Designing an antibody against FlgN

The target is the flagellar protein FlgN from Paenibacillus: MDRTEVFAQLQRLPEQLREAELAYYGALGRLEDAKLALHAKECELFNLGIIKGKNEQIRDAEVWQHTHELKRMVIKAKLEVDQTKSEYHYLKNKQDNVQLIAQLLLQLQ

The starting antibody Fv, with heavy and light chains each numbered sequentially, is: VH: EVQLVESGGGLVQPGGSLRLSCAASGFNFNDQPMHWVRQAPGKGLEWVASIDPENGNTYYADSVKGRFTISADTSKNTAYLQMNSLRAEDTAVYYCARLYADSYSTEPKYYWGQGTLVTVSS VL: DIQMTQSPSSLSASVGDRVTITCRASQSETWLIAWYQQKPGKAPKLLIYSAFFLQSGVPSRFSGSRSGTDFTLTISSLQPEDFATYYCQQYDRYTWTFGEGTKVEIK

All structures and outcomes here are model predictions, and none has been tested by experiment.

1. Mutating heavy alanine 101 to phenylalanine and light aspartate 92 to threonine makes predicted binding much weaker than in the starting design, which remains the running best. Originally, heavy Ala101 has no stable contact with the target, and light Asp92 only grazes target Asn47 and Leu48. One mutation adds a bulky ring and the other removes a charge. The variant cannot be placed reliably on the target, and the sparse original contacts do not explain why.

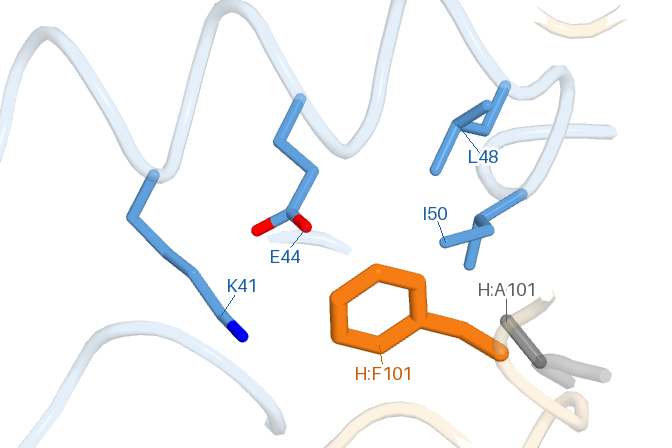
Heavy alanine 101 to phenylalanine with target Lys41, Glu44, Leu48 and Ile50; in the close-ups, old side chains are gray, new ones orange and target residues blue. The close-ups each come from a single predicted structure, whose polar contacts are dashed; only those that persist from model to model count as bonds in the text.

2. The binder with heavy aspartate 31 to tryptophan and heavy threonine 106 to glutamate is a weaker predicted hit than the running best. Heavy Asp31 forms a salt bridge with target Lys52, which tryptophan cannot reproduce. Heavy Thr106 hydrogen bonds through its backbone to target Lys41, and glutamate brings extra length and charge to that spot. Either change could be responsible, since the variant's binding position is uncertain.

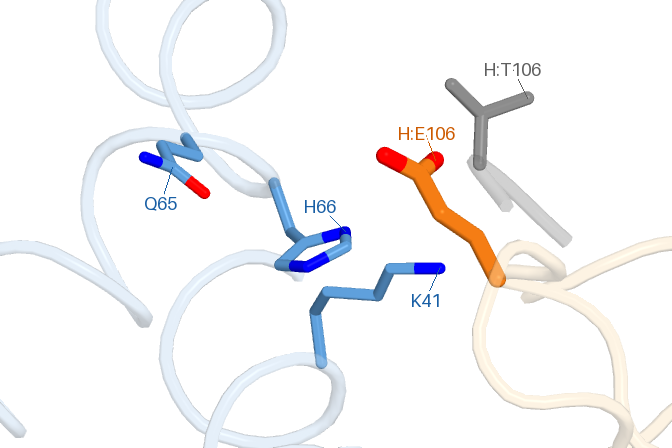
Heavy threonine 106 to glutamate, with target Lys41, Gln65 and His66.

3. The variant with light glutamate 29 to asparagine and light tyrosine 49 to asparagine is predicted to bind more tightly than the running best, and replaces it. Light position 29 makes no lasting contact in either form. In the framework, light Tyr49 rests against target Glu44, whereas Asn49 forms a hydrogen bond with it. A compact amide is a good partner for a carboxylate, so this bond is the likelier source of the gain, although the two mutations are not tested separately.

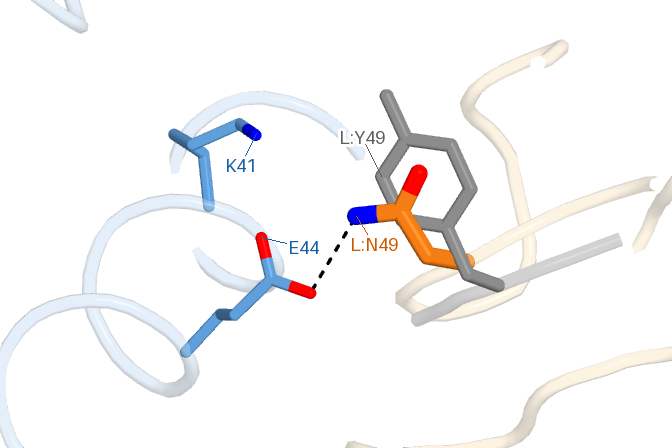
Light tyrosine 49 to asparagine, with target Lys41 and Glu44.

4. With heavy tyrosine 104 to phenylalanine and heavy proline 108 to serine, predicted binding moves downward from the running best. Both residues lie in CDR-H3. Heavy Tyr104 leans on target Gln65, a contact that Phe104, lacking the hydroxyl, does not hold. Heavy Pro108 sits against target Ile50, while Ser108 only skims target Lys41, Glu44 and Ile50. A small polar residue probably covers this partly hydrophobic surface less well, and it may also loosen the loop.

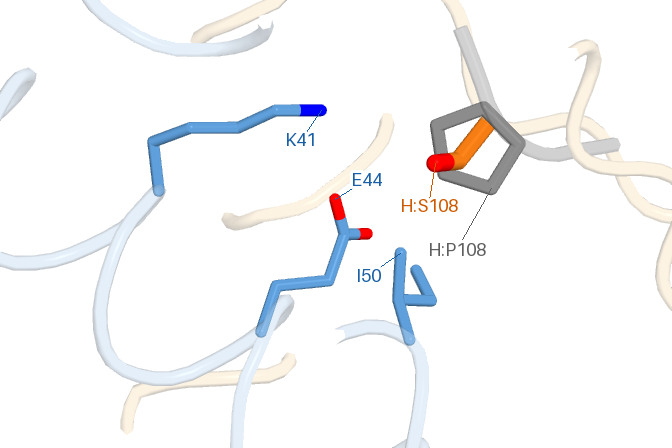
Heavy proline 108 to serine, with target Lys41, Glu44 and Ile50.

5. The binder bearing heavy serine 103 to threonine, heavy serine 105 to isoleucine, light tyrosine 91 to phenylalanine and light arginine 93 to leucine is predicted to engage the target far less tightly than the running best does. Both heavy serines make backbone hydrogen bonds to target His66, which branched side chains might disturb. Light Tyr91 hydrogen bonds to target Glu44 and light Arg93 to target Asn47 and Leu48. No dependable complex emerges, plausibly because so many polar contacts are challenged together.

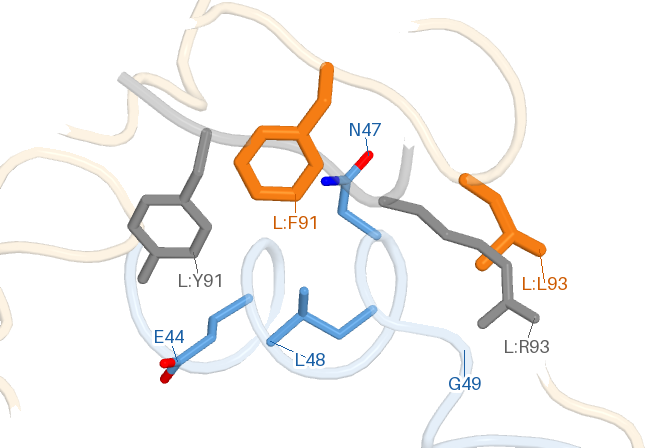
Light arginine 93 to leucine and light tyrosine 91 to phenylalanine, with target Glu44, Asn47, Leu48 and Gly49.

6. Mutating heavy threonine 106 to valine and light phenylalanine 52 to glycine makes predicted binding much weaker. In the running best, heavy Thr106 only brushes target His66, but light Phe52, in CDR-L2, covers target Leu36, Ala37 and Ala40. Alanines leave room on a helix for a large ring to lie close, and glycine offers nothing in its place. Losing that cover is a reasonable suspect, though the variant's placement is too uncertain to confirm it.

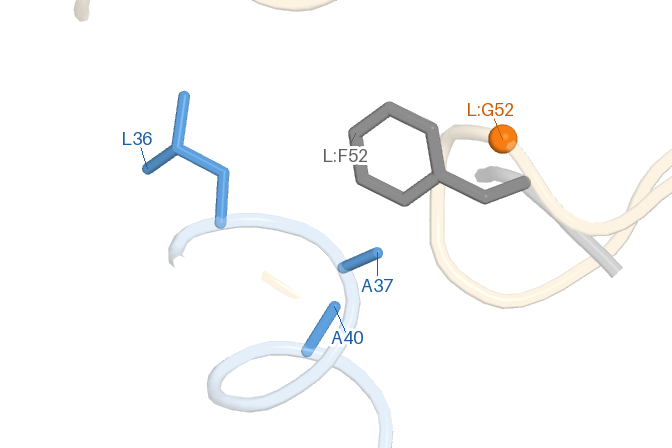
Light phenylalanine 52 to glycine, with target Leu36, Ala37 and Ala40.

7. The binder with heavy tyrosine 110 to glycine, light phenylalanine 52 to methionine, light phenylalanine 53 to tyrosine and light tyrosine 91 to phenylalanine is a far weaker predicted hit than the running best. Heavy Tyr110 hardly reaches target Leu48. The other mutations alter substantial contacts: light Phe52 on the target helix, light Phe53 against target Ala37, Lys41 and Leu70, and the bond from light Tyr91 to target Glu44. Without a trustworthy modelled complex, the blame cannot be divided.

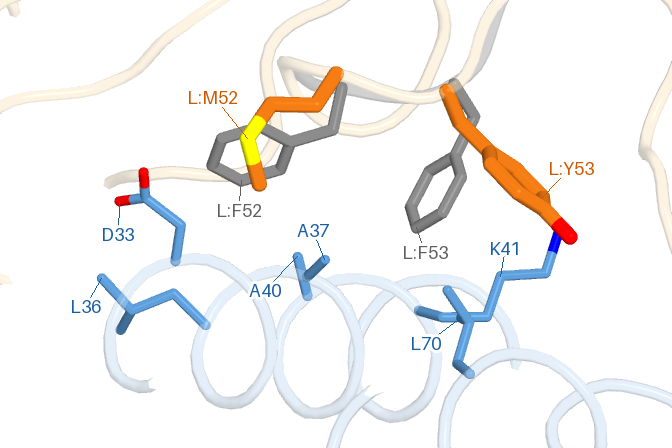
Light phenylalanine 53 to tyrosine and light phenylalanine 52 to methionine, with target Asp33, Leu36, Ala37, Ala40, Lys41 and Leu70.

8. The variant with heavy alanine 101 to phenylalanine, heavy threonine 106 to serine, heavy proline 108 to leucine and light aspartate 92 to threonine is predicted to bind more tightly, and becomes the running best. Heavy Ala101 now meets target Ile50, and Phe101 extends this to target Leu45 and His66. Heavy Ser106 turns a glancing contact with target His66 into a hydrogen bond, and its backbone bonds to target Lys41. Heavy Leu108 trades target Ile50 for Glu44 and Leu48, while light position 92 stays marginal. Fuller hydrophobic coverage and the new bonds seem to outweigh two lost hydrogen bonds, from heavy Ser105 to target His66 and from light Tyr91 to target Glu44. Two of these mutations fared badly in variant 1, so their effect appears to depend on the surrounding residues.

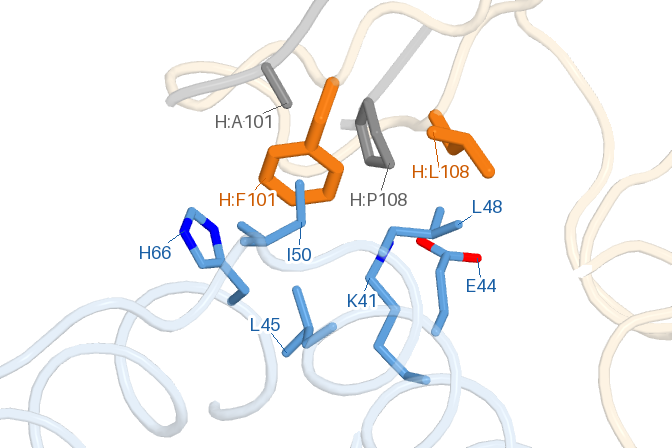
Heavy alanine 101 to phenylalanine and heavy proline 108 to leucine, with target Lys41, Glu44, Leu45, Leu48, Ile50 and His66.

9. With heavy leucine 108 to lysine and light threonine 92 to lysine, predicted binding moves sharply downward from the running best. Heavy Leu108 lies against target Glu44 and Leu48, and light Thr92 is at the fringe of target Asn47 and Leu48. Lysine might seem a natural partner for the glutamate, but the model finds no convincing arrangement. Burying charge beside target Leu48 may cost more than a salt bridge could return.

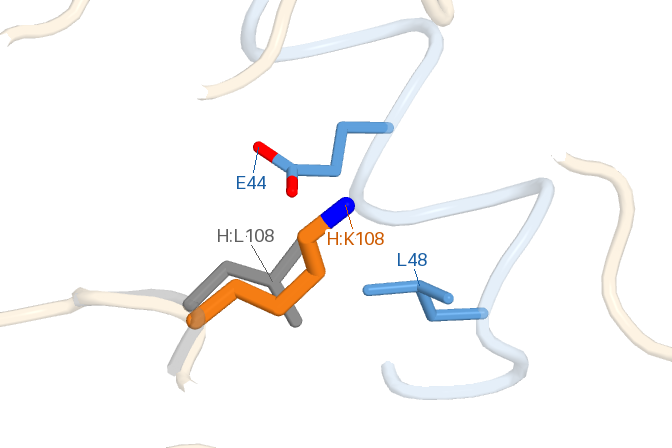
Heavy leucine 108 to lysine, with target Glu44 and Leu48.

10. The binder bearing heavy tyrosine 110 to alanine and light serine 50 to alanine is predicted to engage the target more tightly than the running best does, and takes its place. Heavy position 110 has no steady contact before or after. Light Ser50 hydrogen bonds to target Glu44, whereas Ala50 nestles against target Ala40, and light Tyr91 regains its bond to target Glu44. The glutamate thus exchanges partners while a small nonpolar contact is added. This may explain the gain, though an indirect effect of heavy Ala110 is also possible.

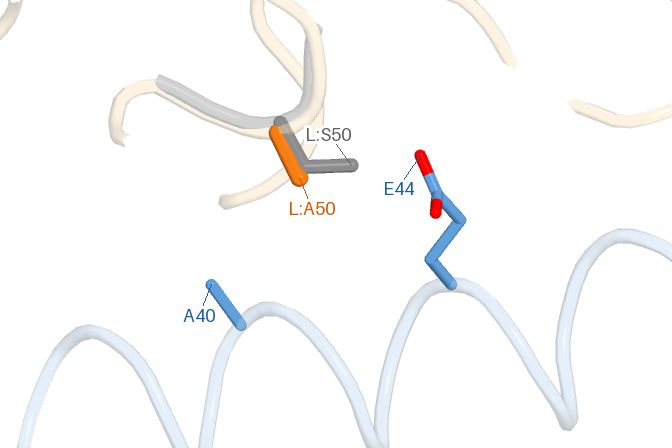
Light serine 50 to alanine, with target Ala40 and Glu44.

11. Mutating light leucine 32 to isoleucine and light asparagine 49 to leucine makes predicted binding weaker. Light Leu32 touches target Cys43, Glu44 and Asn47, and Ile32 shifts from Asn47 toward Ala40. Light Leu49 cannot hydrogen bond and scarcely meets target Glu44, while light Trp31 loses target Ala40. New contacts elsewhere, including a salt bridge from heavy Glu54 to target Lys52, do not compensate. The result fits a preference for a polar partner beside target Glu44.

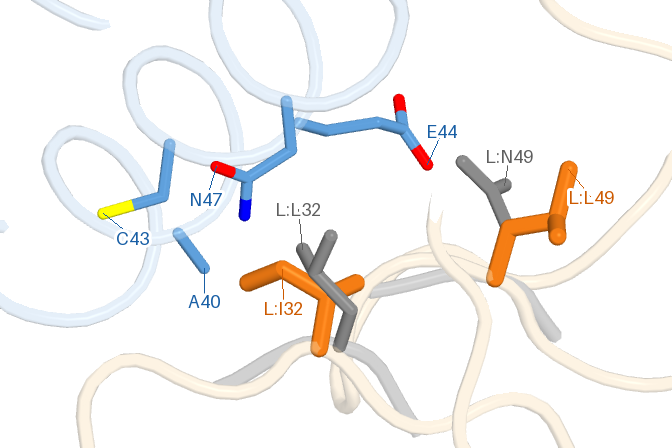
Light leucine 32 to isoleucine and light asparagine 49 to leucine, with target Ala40, Cys43, Glu44 and Asn47.

12. The binder with heavy glutamine 32 to threonine, heavy phenylalanine 101 to leucine, light asparagine 49 to histidine and light phenylalanine 53 to tyrosine is a weaker predicted hit than the running best. Light His49 preserves the bond to target Glu44, and light Tyr53 adds one to the backbone of target Ala37. However, the shorter heavy Thr32 loses glutamine's bond to the target Leu48 backbone, and heavy Leu101 keeps only target Ile50. Heavy Leu99 and Leu108 also leave target Leu48, so the heavy chain probably accounts for the decline.

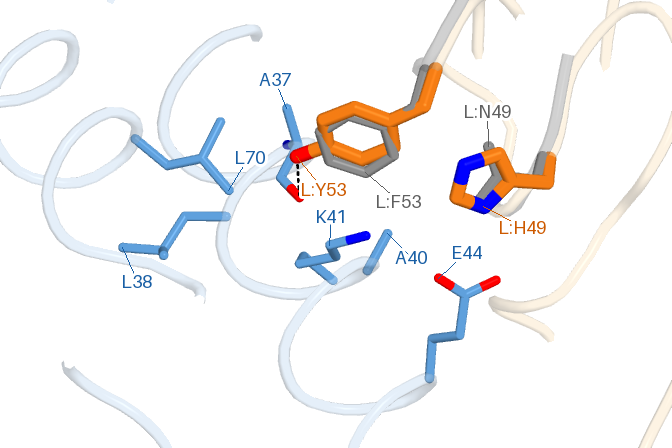
Light phenylalanine 53 to tyrosine and light asparagine 49 to histidine, with target Ala37, Leu38, Ala40, Lys41, Glu44 and Leu70.

13. The variant with heavy glutamine 32 to tryptophan, light leucine 32 to glutamine, light asparagine 49 to lysine and light arginine 93 to methionine is predicted to bind far less tightly than the running best. Heavy Trp32 and light Met93 touch target Leu48 but lose the hydrogen bonds to its backbone, and heavy Leu99 pulls away. Light Gln32 bonds to target Asn47 but gives up target Cys43 and Glu44. Light Lys49 makes no stable contact despite its favorable charge. Nonpolar contact apparently cannot replace well-placed hydrogen bonds here.

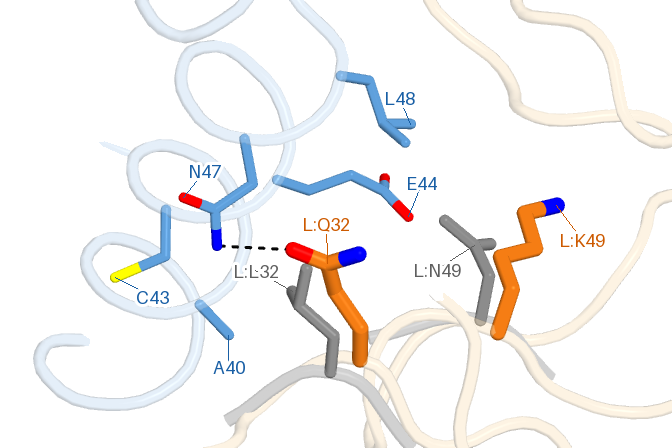
Light leucine 32 to glutamine and light asparagine 49 to lysine, with target Ala40, Cys43, Glu44, Asn47 and Leu48.

14. With light tryptophan 31 to phenylalanine, light alanine 50 to valine, light phenylalanine 52 to isoleucine and light tyrosine 91 to phenylalanine, predicted binding moves steeply downward from the running best. The smaller light Phe31 and Ile52 both lose target Ala40, which light Val50 still touches, along with target Glu44. Light Phe91 stays against target Leu48 but has no hydroxyl for target Glu44. Each mutation is conservative, yet together they seem to spoil a close fit along the helix.

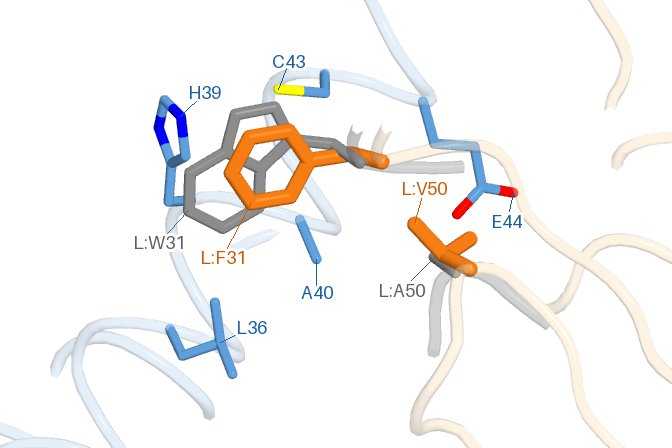
Light tryptophan 31 to phenylalanine and light alanine 50 to valine, with target Leu36, His39, Ala40, Cys43 and Glu44.

15. The binder bearing heavy glutamine 32 to phenylalanine and light phenylalanine 53 to glutamate is predicted to engage the target much less tightly than the running best does. Light Glu53 gains a salt bridge with target Lys41, but it abandons target Ala37 and Leu70 and brings negative charge close to target Glu44. Heavy Phe32 touches target Ile50 instead of bonding to the target Leu48 backbone, and heavy Leu99, Ser106 and Leu108 all lose packing. One salt bridge seems poor payment for these losses.

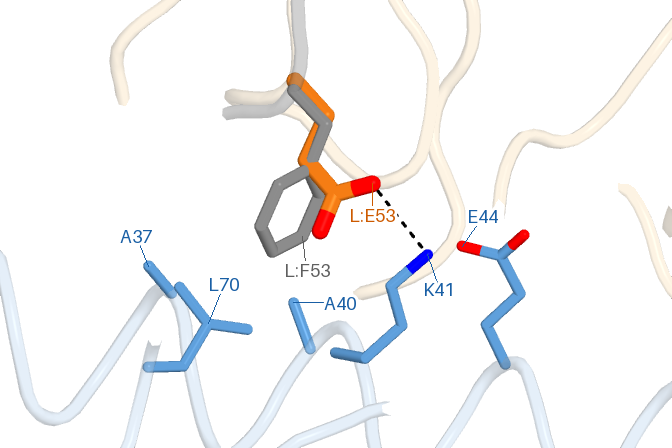
Light phenylalanine 53 to glutamate, with target Ala37, Ala40, Lys41, Glu44 and Leu70.

16. Mutating light asparagine 49 to glycine, light tyrosine 91 to arginine, light threonine 92 to methionine and light arginine 93 to tyrosine makes predicted binding much weaker. Light Asn49 and Tyr91 both hydrogen bond to target Glu44, and light Arg93 holds target Asn47 and Leu48. Only light Thr92 is peripheral. The variant's position on the target is unresolved, but replacing both partners of the glutamate while rebuilding CDR-L3 is a plausible cause.

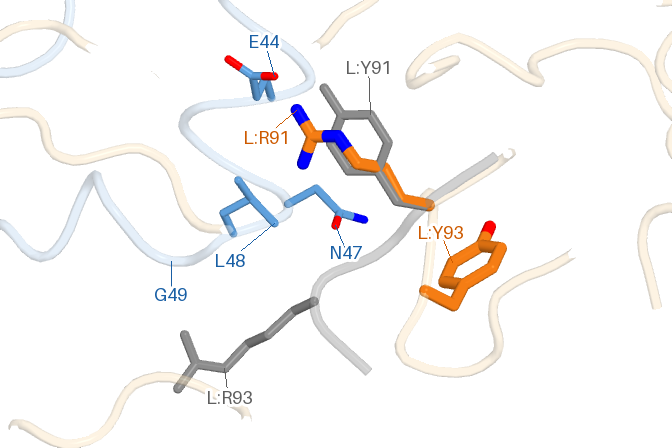
Light arginine 93 to tyrosine and light tyrosine 91 to arginine, laid onto the earlier design's pose, with target Glu44, Asn47, Leu48 and Gly49.

17. The binder with heavy serine 103 to tyrosine, light asparagine 49 to tyrosine, light threonine 92 to glutamate and light arginine 93 to leucine is a much weaker predicted hit than the running best. Heavy Ser103, near target Gln65 and His66, and light Thr92 make only faint contacts. No reliable complex is obtained. Suspicion falls on restoring light Tyr49, which earlier made no hydrogen bond to target Glu44, and on again removing light Arg93.

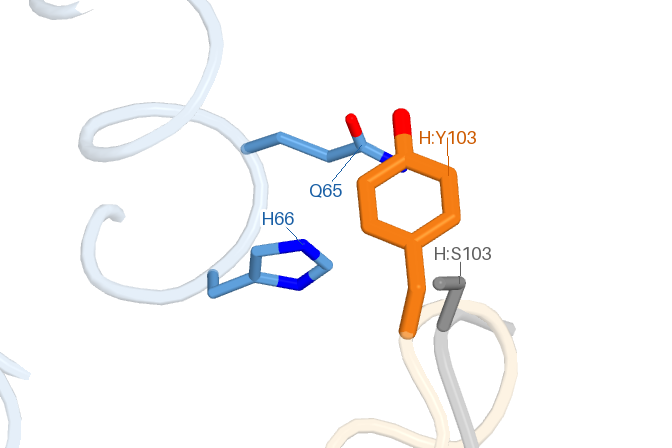
Heavy serine 103 to tyrosine, laid onto the earlier design's pose, with target Gln65 and His66.

18. The variant with heavy glutamine 32 to tyrosine and light phenylalanine 53 to tyrosine is predicted to bind far less tightly than the running best. Light Tyr53 keeps the ring's contacts and adds a hydrogen bond to the target Ala37 backbone. Heavy Tyr32 loses the bond to target Leu48 and merely grazes target Ile50. Heavy Leu99 leaves target Leu48, as in every variant that replaces heavy Gln32, suggesting that this glutamine helps seat its neighbors.

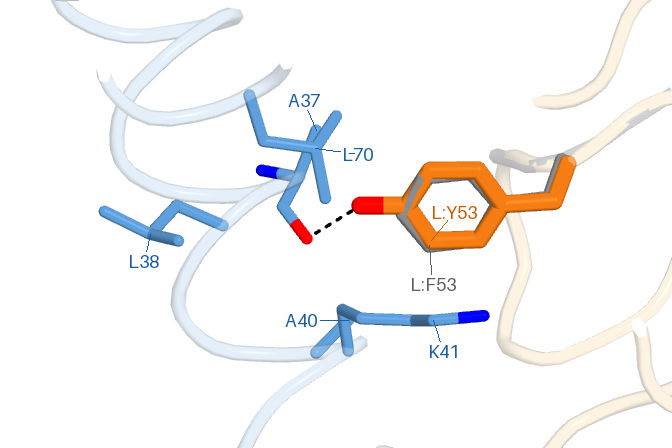
Light phenylalanine 53 to tyrosine, with target Ala37, Leu38, Ala40, Lys41 and Leu70.

The best design overall is variant 10, which carries forward the mutations of variants 3 and 8. Its interface is modelled with confidence, and it is predicted to bind far better than the starting design.

Its sequence is: VH: EVQLVESGGGLVQPGGSLRLSCAASGFNFNDQPMHWVRQAPGKGLEWVASIDPENGNTYYADSVKGRFTISADTSKNTAYLQMNSLRAEDTAVYYCARLYFDSYSSELKAYWGQGTLVTVSS VL: DIQMTQSPSSLSASVGDRVTITCRASQSNTWLIAWYQQKPGKAPKLLINAAFFLQSGVPSRFSGSRSGTDFTLTISSLQPEDFATYYCQQYTRYTWTFGEGTKVEIK

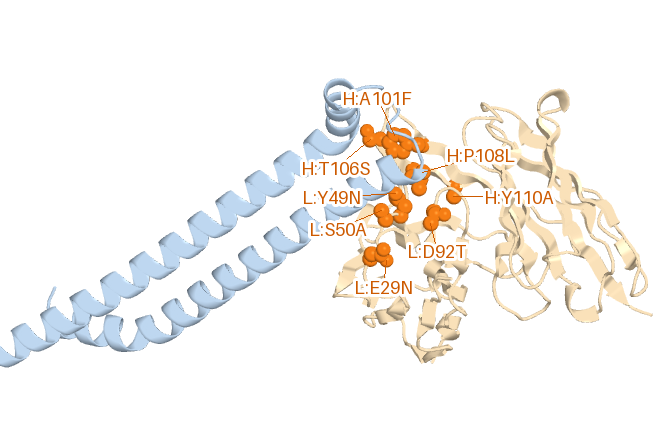
The whole final complex, with the target pale blue, the binder pale orange and side chains that differ from the start as orange spheres.

Because the mutations come in groups, preferences at single positions are inferences. Along the target helix from Leu36 to Cys43, the predictions favor large aromatic rings at light Trp31, Phe52 and Phe53, with a small light Ala50 against target Ala40 and an aliphatic light Leu32 beside target Cys43. At target Glu44, they favor neutral hydrogen bond donors, light Asn49 and Tyr91.

Target Leu48 calls for both kinds of chemistry: heavy Gln32 and light Arg93 bond to its backbone, while heavy Leu99, heavy Leu108 and light Tyr91 pack around it. Nearby, the predictions favor a large hydrophobic heavy Phe101 across target Leu45, Ile50 and His66, and a small polar heavy Ser106 bonding to target Lys41 and His66.

The predictions argue against shrinking the light chain's rings, replacing heavy Gln32 or light Arg93, removing the hydroxyl of light Tyr91, and introducing charge at heavy 108 or light 49 and 53 simply because an opposite charge lies nearby.